# Editing a minibinder against a bacterial ferredoxin

The target is a bacterial protein with a 2Fe-2S ferredoxin-type domain. Its binding site combines a short helical stretch, where hydrophobic side chains sit among acidic ones, with neighbouring loops.

Target sequence: MPIVIFELPDGTQRKVTADSGTVLMQAAVSNGVDGIVAECGGNASCATCHVYVDERHGERVGPPNDVEDEMLDFTAAERRPTSRLSCQVQVSDALDGLVVHIPQEQV

Starting 80-residue binder: GITEEDLEEFYEELLEVEEDEEEFSRRAQEIADRIAEHGTRETLKRFFKKYIKRLPKRLQRIFARIAIKVVMEMRARESQ

All structures and binding effects described here are computed, not measured.

The binder meets the target with helices 3 and 4. Its hydrophobic residues cover target M71 and F74, while lysines and arginines pair with target E39, D66, E70, D73 and E105. Each mutant is made from the baseline, the best binder so far, and compared with it.

## K57V+Q60V

In binder helix 4, K57 forms a salt bridge with target E105, and Q60 grazes target A76. Does changing both to valine enhance affinity, reduce it or leave it alone?

It enhances predicted affinity, and the mutant becomes the baseline. V57 still touches target E105, without the salt bridge, and V60 rests against target A76. Closer nonpolar contact may outweigh an exposed charge pair, though neither edit is tested alone.

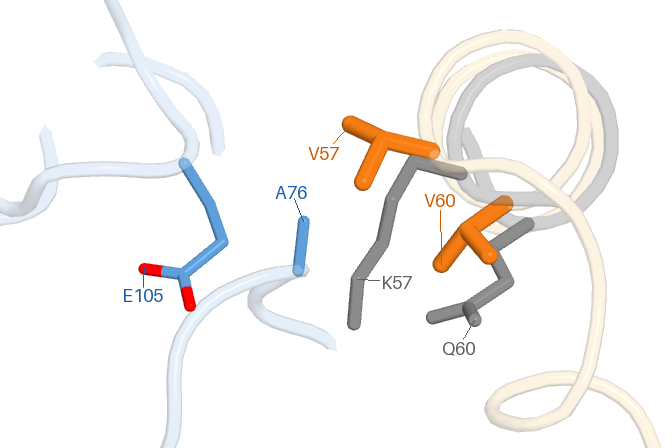
K57V+Q60V beside target A76 and E105, with old side chains gray, new ones orange and target residues blue. Each close-up shows one of several predicted models, with close polar atoms joined by dashes; the text goes by what most predictions agree on, which may be fewer bonds.

## I68S

Binder I68, in helix 4, lies against target S45, A47, M71 and F74. How does serine here compare with the baseline?

It probably outperforms the baseline, and the edit is kept. S68 only brushes target C46, A47 and M71, and binder K45 loses its salt bridge to target E70. These contacts do not explain the gain; perhaps isoleucine crowds the target loop.

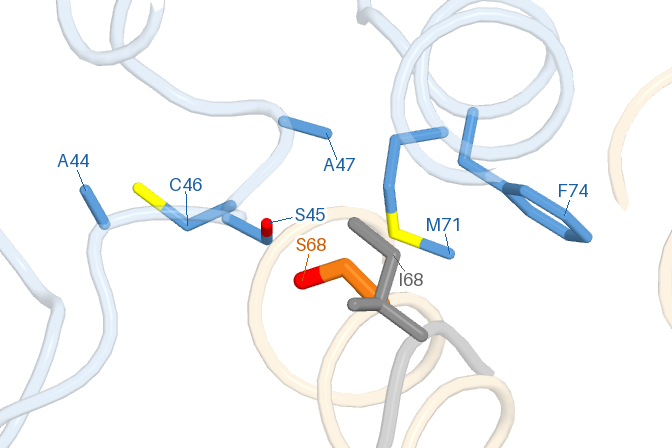
I68S beside target A44 to A47, M71 and F74.

## V60Q+A64Y+S79A

Along binder helix 4, V60 touches target A76, A64 just reaches target A47 and F74, and S79 has no lasting contact. What affinity change is expected from glutamine, tyrosine and alanine, respectively?

An increase, and all three edits carry forward. Q60 still meets target A76, and A79 stays out of the interface. Y64 spreads across target A44 to A47, M71, F74 and T75, hydrogen-bonding to the A44 backbone. Binder R61 gains contact with target A47 and T48, while binder K49 loses its salt bridge to target D73. Tyrosine plausibly fills the space between loop and helix, but its share is not isolated.

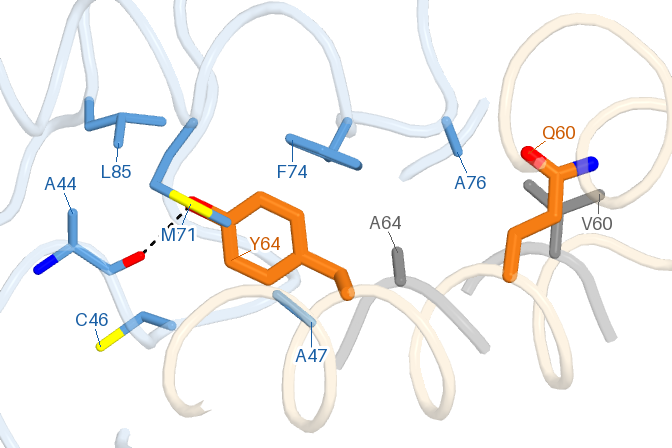
V60Q+A64Y near target A44, C46, A47, M71, F74 and A76.

## R34Y+S68I+V71L

Binder R34, in helix 2, has no regular target partner. S68 touches target S45 and M71, and V71, in helix 4, touches target E70, M71 and F74. Does this mutant bind more tightly than the baseline?

No, predicted binding is far weaker, and the baseline stays. The mutant cannot be placed reliably on the target. Larger side chains at 68 and 71 may crowd the interface.

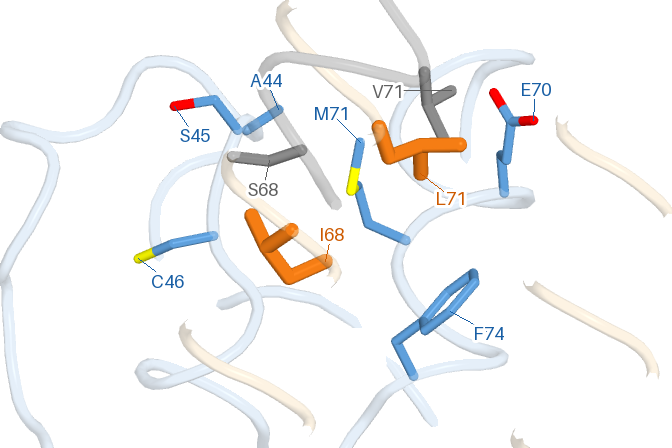
S68I+V71L beside target A44 to C46, E70, M71 and F74.

## F48Y+Y64P

Binder F48, in helix 3, rests on target D73 and F74, while Y64 spans the target's A44 loop and M71. Is this pair of edits likely to hurt the interaction?

Yes, it likely hurts greatly and is dropped. Y48 hydrogen-bonds to the target T75 backbone, but P64 reaches only target A47, T75 and A76. Proline gives up tyrosine's reach and hydrogen bond, and may also distort helix 4.

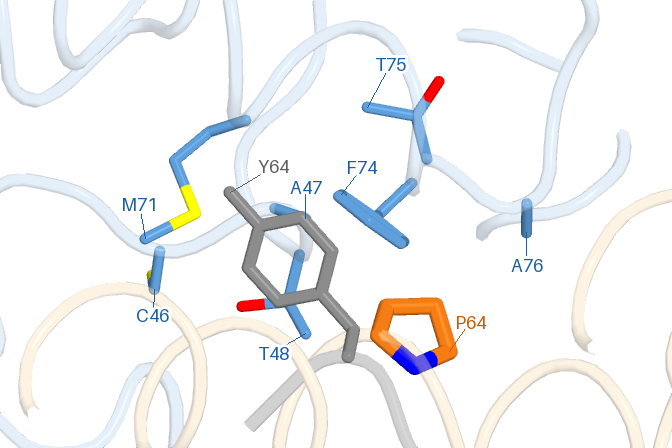
Y64P near target C46 to T48, M71 and F74 to A76.

## Y64S+S68I

Binder Y64 and S68, a helical turn apart, both touch target S45 and M71. Is shrinking the first and enlarging the second favorable, unfavorable or neutral?

It is strongly unfavorable for predicted affinity, so the baseline holds. I68 covers target S45 to A47, M71 and F74, while S64 only hydrogen-bonds to the target F74 backbone. Bulk at 68 apparently cannot substitute for the ring at 64.

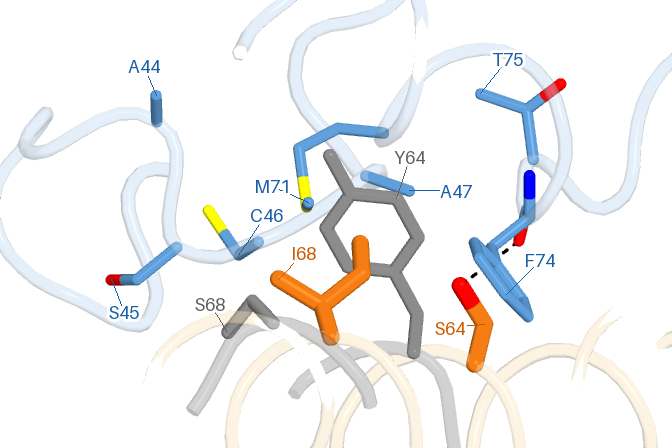
Y64S+S68I beside target A44 to A47, M71, F74 and T75.

## A67Y

Binder A67, in helix 4, sits against target F74. How does tyrosine here measure up to the baseline?

It probably falls far short and is not kept. No dependable bound arrangement emerges. This single edit suggests that the space beside target F74 fits a methyl group but not a large ring.

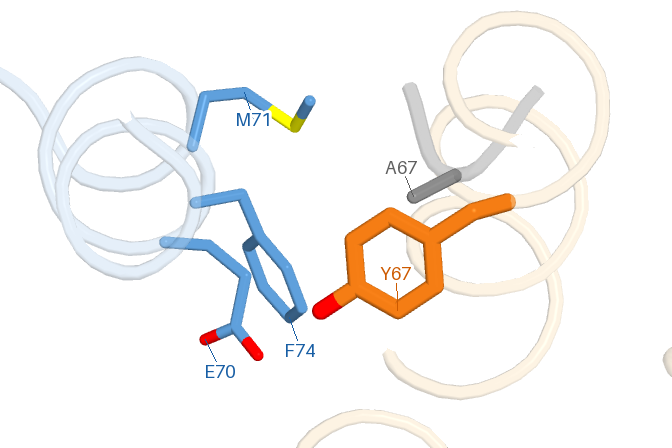
A67Y beside target E70, M71 and F74.

## V57A+Y64S

Binder V57 touches target A76 and E105, and Y64 lies between the target's A44 loop and F74. What is expected to happen to affinity when both shrink?

A decrease, leaving the baseline unchanged. A57 retains only target E105, and S64 bonds to the target F74 backbone. Binder K49 regains its salt bridge with target D73, but that seems too little to repay the lost packing.

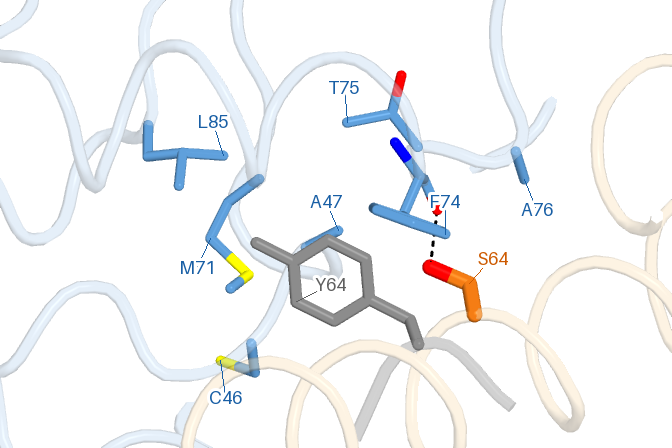
Y64S near target C46, A47, M71, F74 to A76 and L85.

## K45E+F48I+R75W

In binder helix 3, K45 and F48 touch target D73 and F74, with K45 forming a salt bridge to D73. In helix 4, R75 pairs with target E70 and touches D66 and V67. Do these edits tighten binding?

No, modelled binding is much weaker, and they are discarded. The mutant's placement is uncertain. Removing positive charges and adding a negative one probably suits this acidic surface poorly, and losing the ring at 48 may add to the cost.

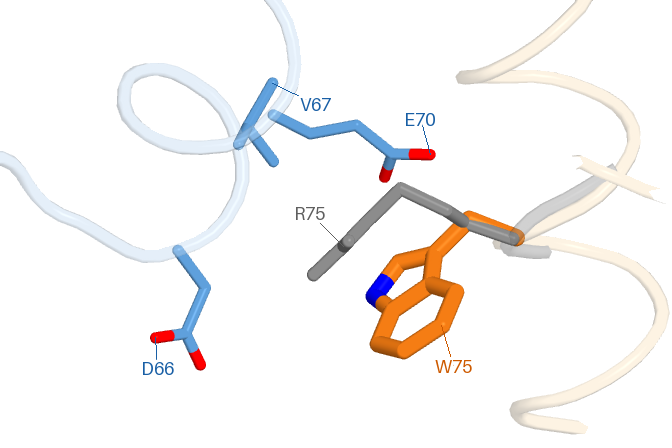
R75W, laid onto the baseline's pose, beside target D66, V67 and E70.

## Y64V+R65Y+M72Y

In binder helix 4, Y64 bonds to the target A44 backbone, R65 pairs with target E39, and M72 touches target V67. Are these replacements likely to do harm?

Yes, the predicted harm is large, and none is kept. V64 touches target A47 and F74 to A76 but misses A44 and M71. Y65 meets target E39 and T48 without a salt bridge, and Y72 moves to target S45. Tyrosines elsewhere seem unable to replace the lost ring and charge pair.

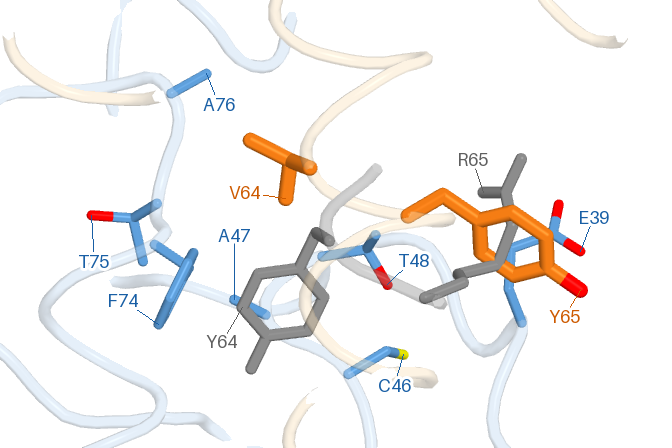
Y64V+R65Y near target E39, C46 to T48 and F74 to A76.

## Y64M+R75V

Binder Y64 covers the target's A44 loop, and R75 pairs with target E70. Would methionine and valine raise affinity, lower it or make no difference?

They lower predicted affinity sharply, so the baseline remains. The new contacts cannot be trusted, but methionine lacks tyrosine's ring and hydroxyl, and valine cannot form a salt bridge. Either loss could matter.

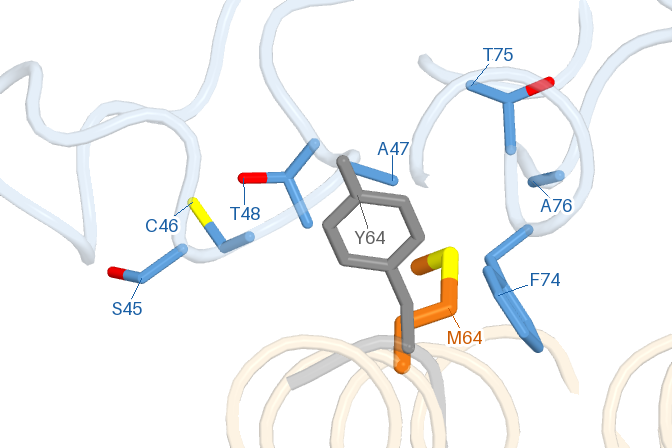
Y64M near target S45 to T48 and F74 to A76.

## I62L+Y64S

Binder I62, in helix 4, makes no consistent target contact, whereas Y64 touches the target's A44 loop, M71, F74 and T75. How does this mutant fare against the baseline?

It probably underperforms and is set aside. L62 remains out of contact, and S64 again bonds to the target F74 backbone. Every mutant carrying Y64S has fallen behind, which points toward the missing tyrosine.

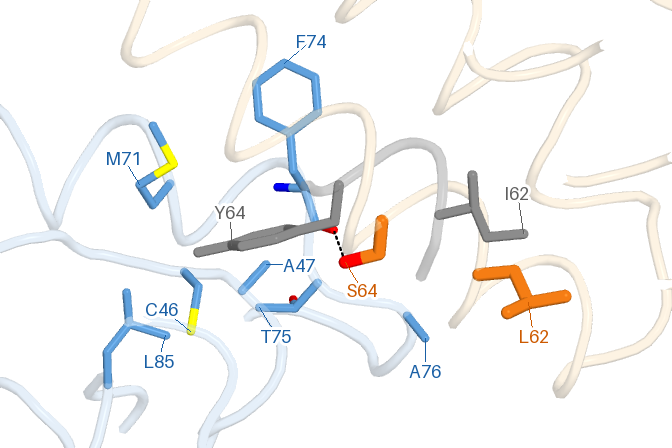
I62L+Y64S with target C46, A47, M71, F74 to A76 and L85.

## F48Y+R75V

Binder F48 lies on target D73 and F74, and R75 lies along target D66 and V67 while pairing with E70. What change in affinity is expected?

A large decrease, and the baseline stands. With no reliable complex to inspect, the cause is uncertain. The lost salt bridge is a candidate, although each edit has appeared only alongside others.

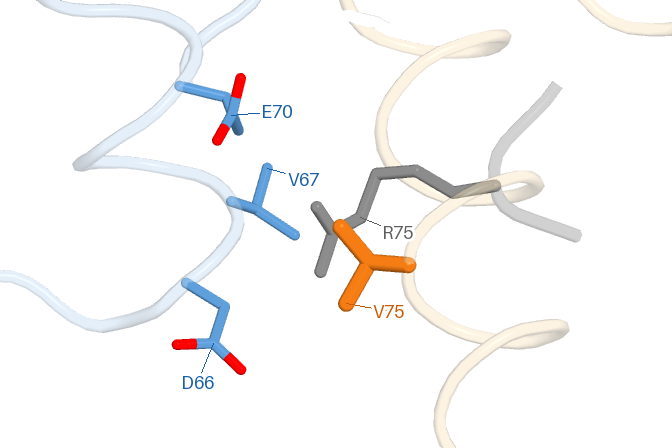
R75V beside target D66, V67 and E70.

## R61E

Binder R61, in helix 4, touches target A47 and T48 and hydrogen-bonds to the backbone of target E105 and Q106. Does reversing its charge give tighter binding?

No, computed binding is far weaker, so arginine stays. E61 still touches target A47 and T48, but the hydrogen bonds disappear. Glutamate cannot donate to backbone carbonyls and may be repelled by target E105, which would explain the loss.

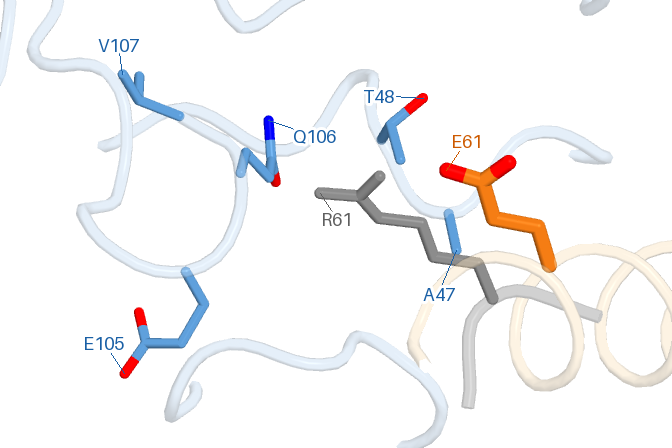
R61E beside target A47, T48 and E105 to V107.

## L44R+K45R+F48I

Binder L44, K45 and F48 all meet target F74 from helix 3, and the latter two also contact target D73. Is this combination likely to weaken the interaction?

Yes, it is predicted to weaken it and is not adopted. R44 pairs with target E70, R45 pairs with target D73, and I48 retains only target F74. Binder R41 shifts from target E70 to D69 and D73. The added salt bridges may not compensate for poorer hydrophobic cover around target F74.

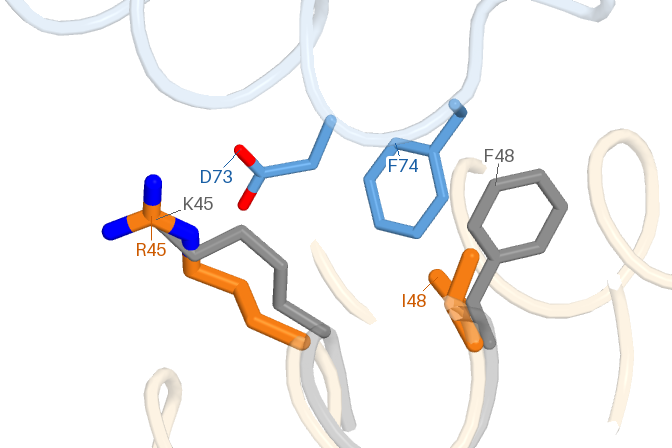
K45R+F48I beside target D73 and F74, with the old binder laid onto the new pose.

## R41N+L44M

In binder helix 3, R41 forms a salt bridge with target E70, and L44 touches target F74. Is this mutant affinity-enhancing, affinity-reducing or neutral?

It is predicted to be strongly affinity-reducing and is dropped. Its position on the target is unresolved. Short, neutral asparagine probably cannot stand in for arginine, though methionine may also contribute.

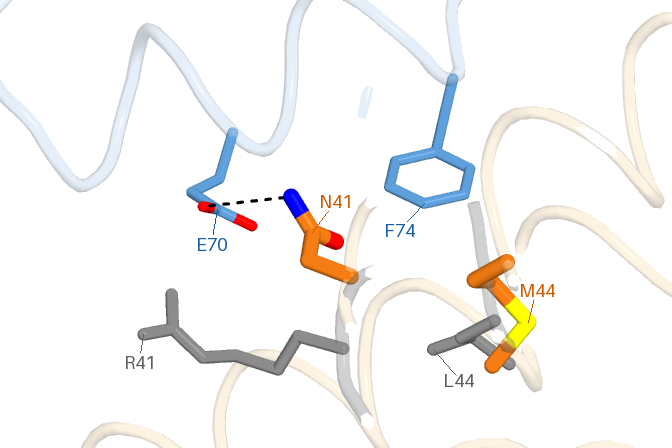
R41N+L44M beside target E70 and F74.

## R41Q+F48R+S68N

Binder R41 pairs with target E70, F48 rests on target D73 and F74, and S68 touches target S45 and M71. How does this mutant compare with the baseline?

It probably performs far worse, so the baseline is retained. No trustworthy binding arrangement is found. A lost salt bridge, a charge replacing a hydrophobic ring, and extra bulk at 68 are all possible causes.

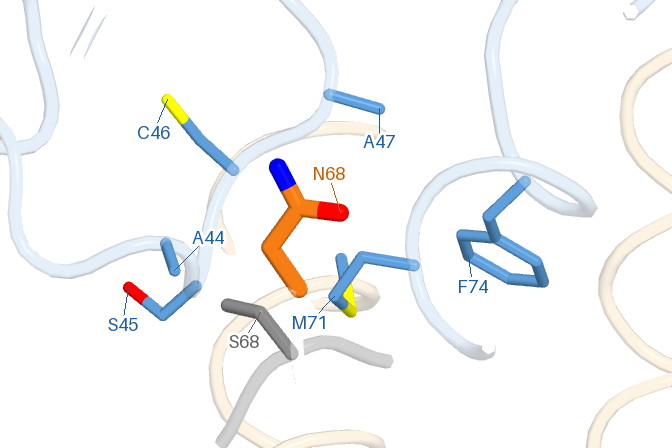
S68N beside target A44 to A47, M71 and F74.

## What does this target want from a binder?

The best design comes from the V60Q+A64Y+S79A mutant. It differs from the start by K57V+A64Y+I68S+S79A and is predicted to bind far better, with a confidently modelled interface.

Final sequence: GITEEDLEEFYEELLEVEEDEEEFSRRAQEIADRIAEHGTRETLKRFFKKYIKRLPVRLQRIFYRIASKVVMEMRAREAQ

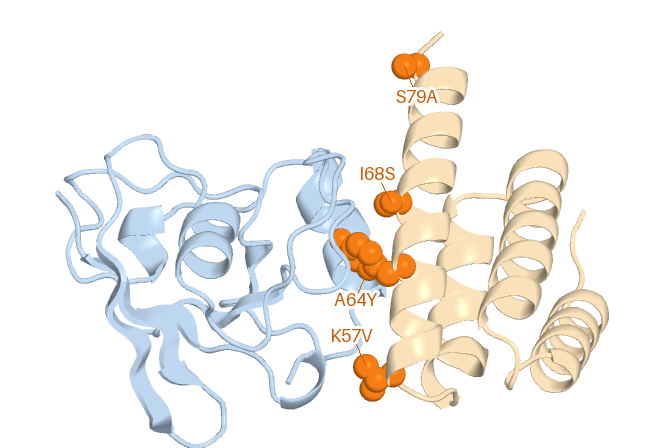
The final complex, with the target pale blue, the binder pale orange and side chains that differ from the start as orange spheres.

The predictions favor tyrosine at binder position 64, reaching from target M71 and F74 to the A44 backbone, with small neighbours: alanine at 67 and serine at 68. Binder L44, F48, F63 and V71 provide hydrophobic cover for target F74, and V57 sits against target A76 and E105.

Around this core they favor positive side chains: binder R61 for the target E105 and Q106 backbone, R41 and R75 for target E70, K45 for target D73, and R65 for target E39. Single edits support the choices at 61, 67 and 68; the rest are inferred from contacts and combined edits.

The predictions argue against replacing binder Y64, enlarging 67 or 68, thinning the hydrophobic cover on target F74, and removing or reversing the positive charges that face the target's acidic rim.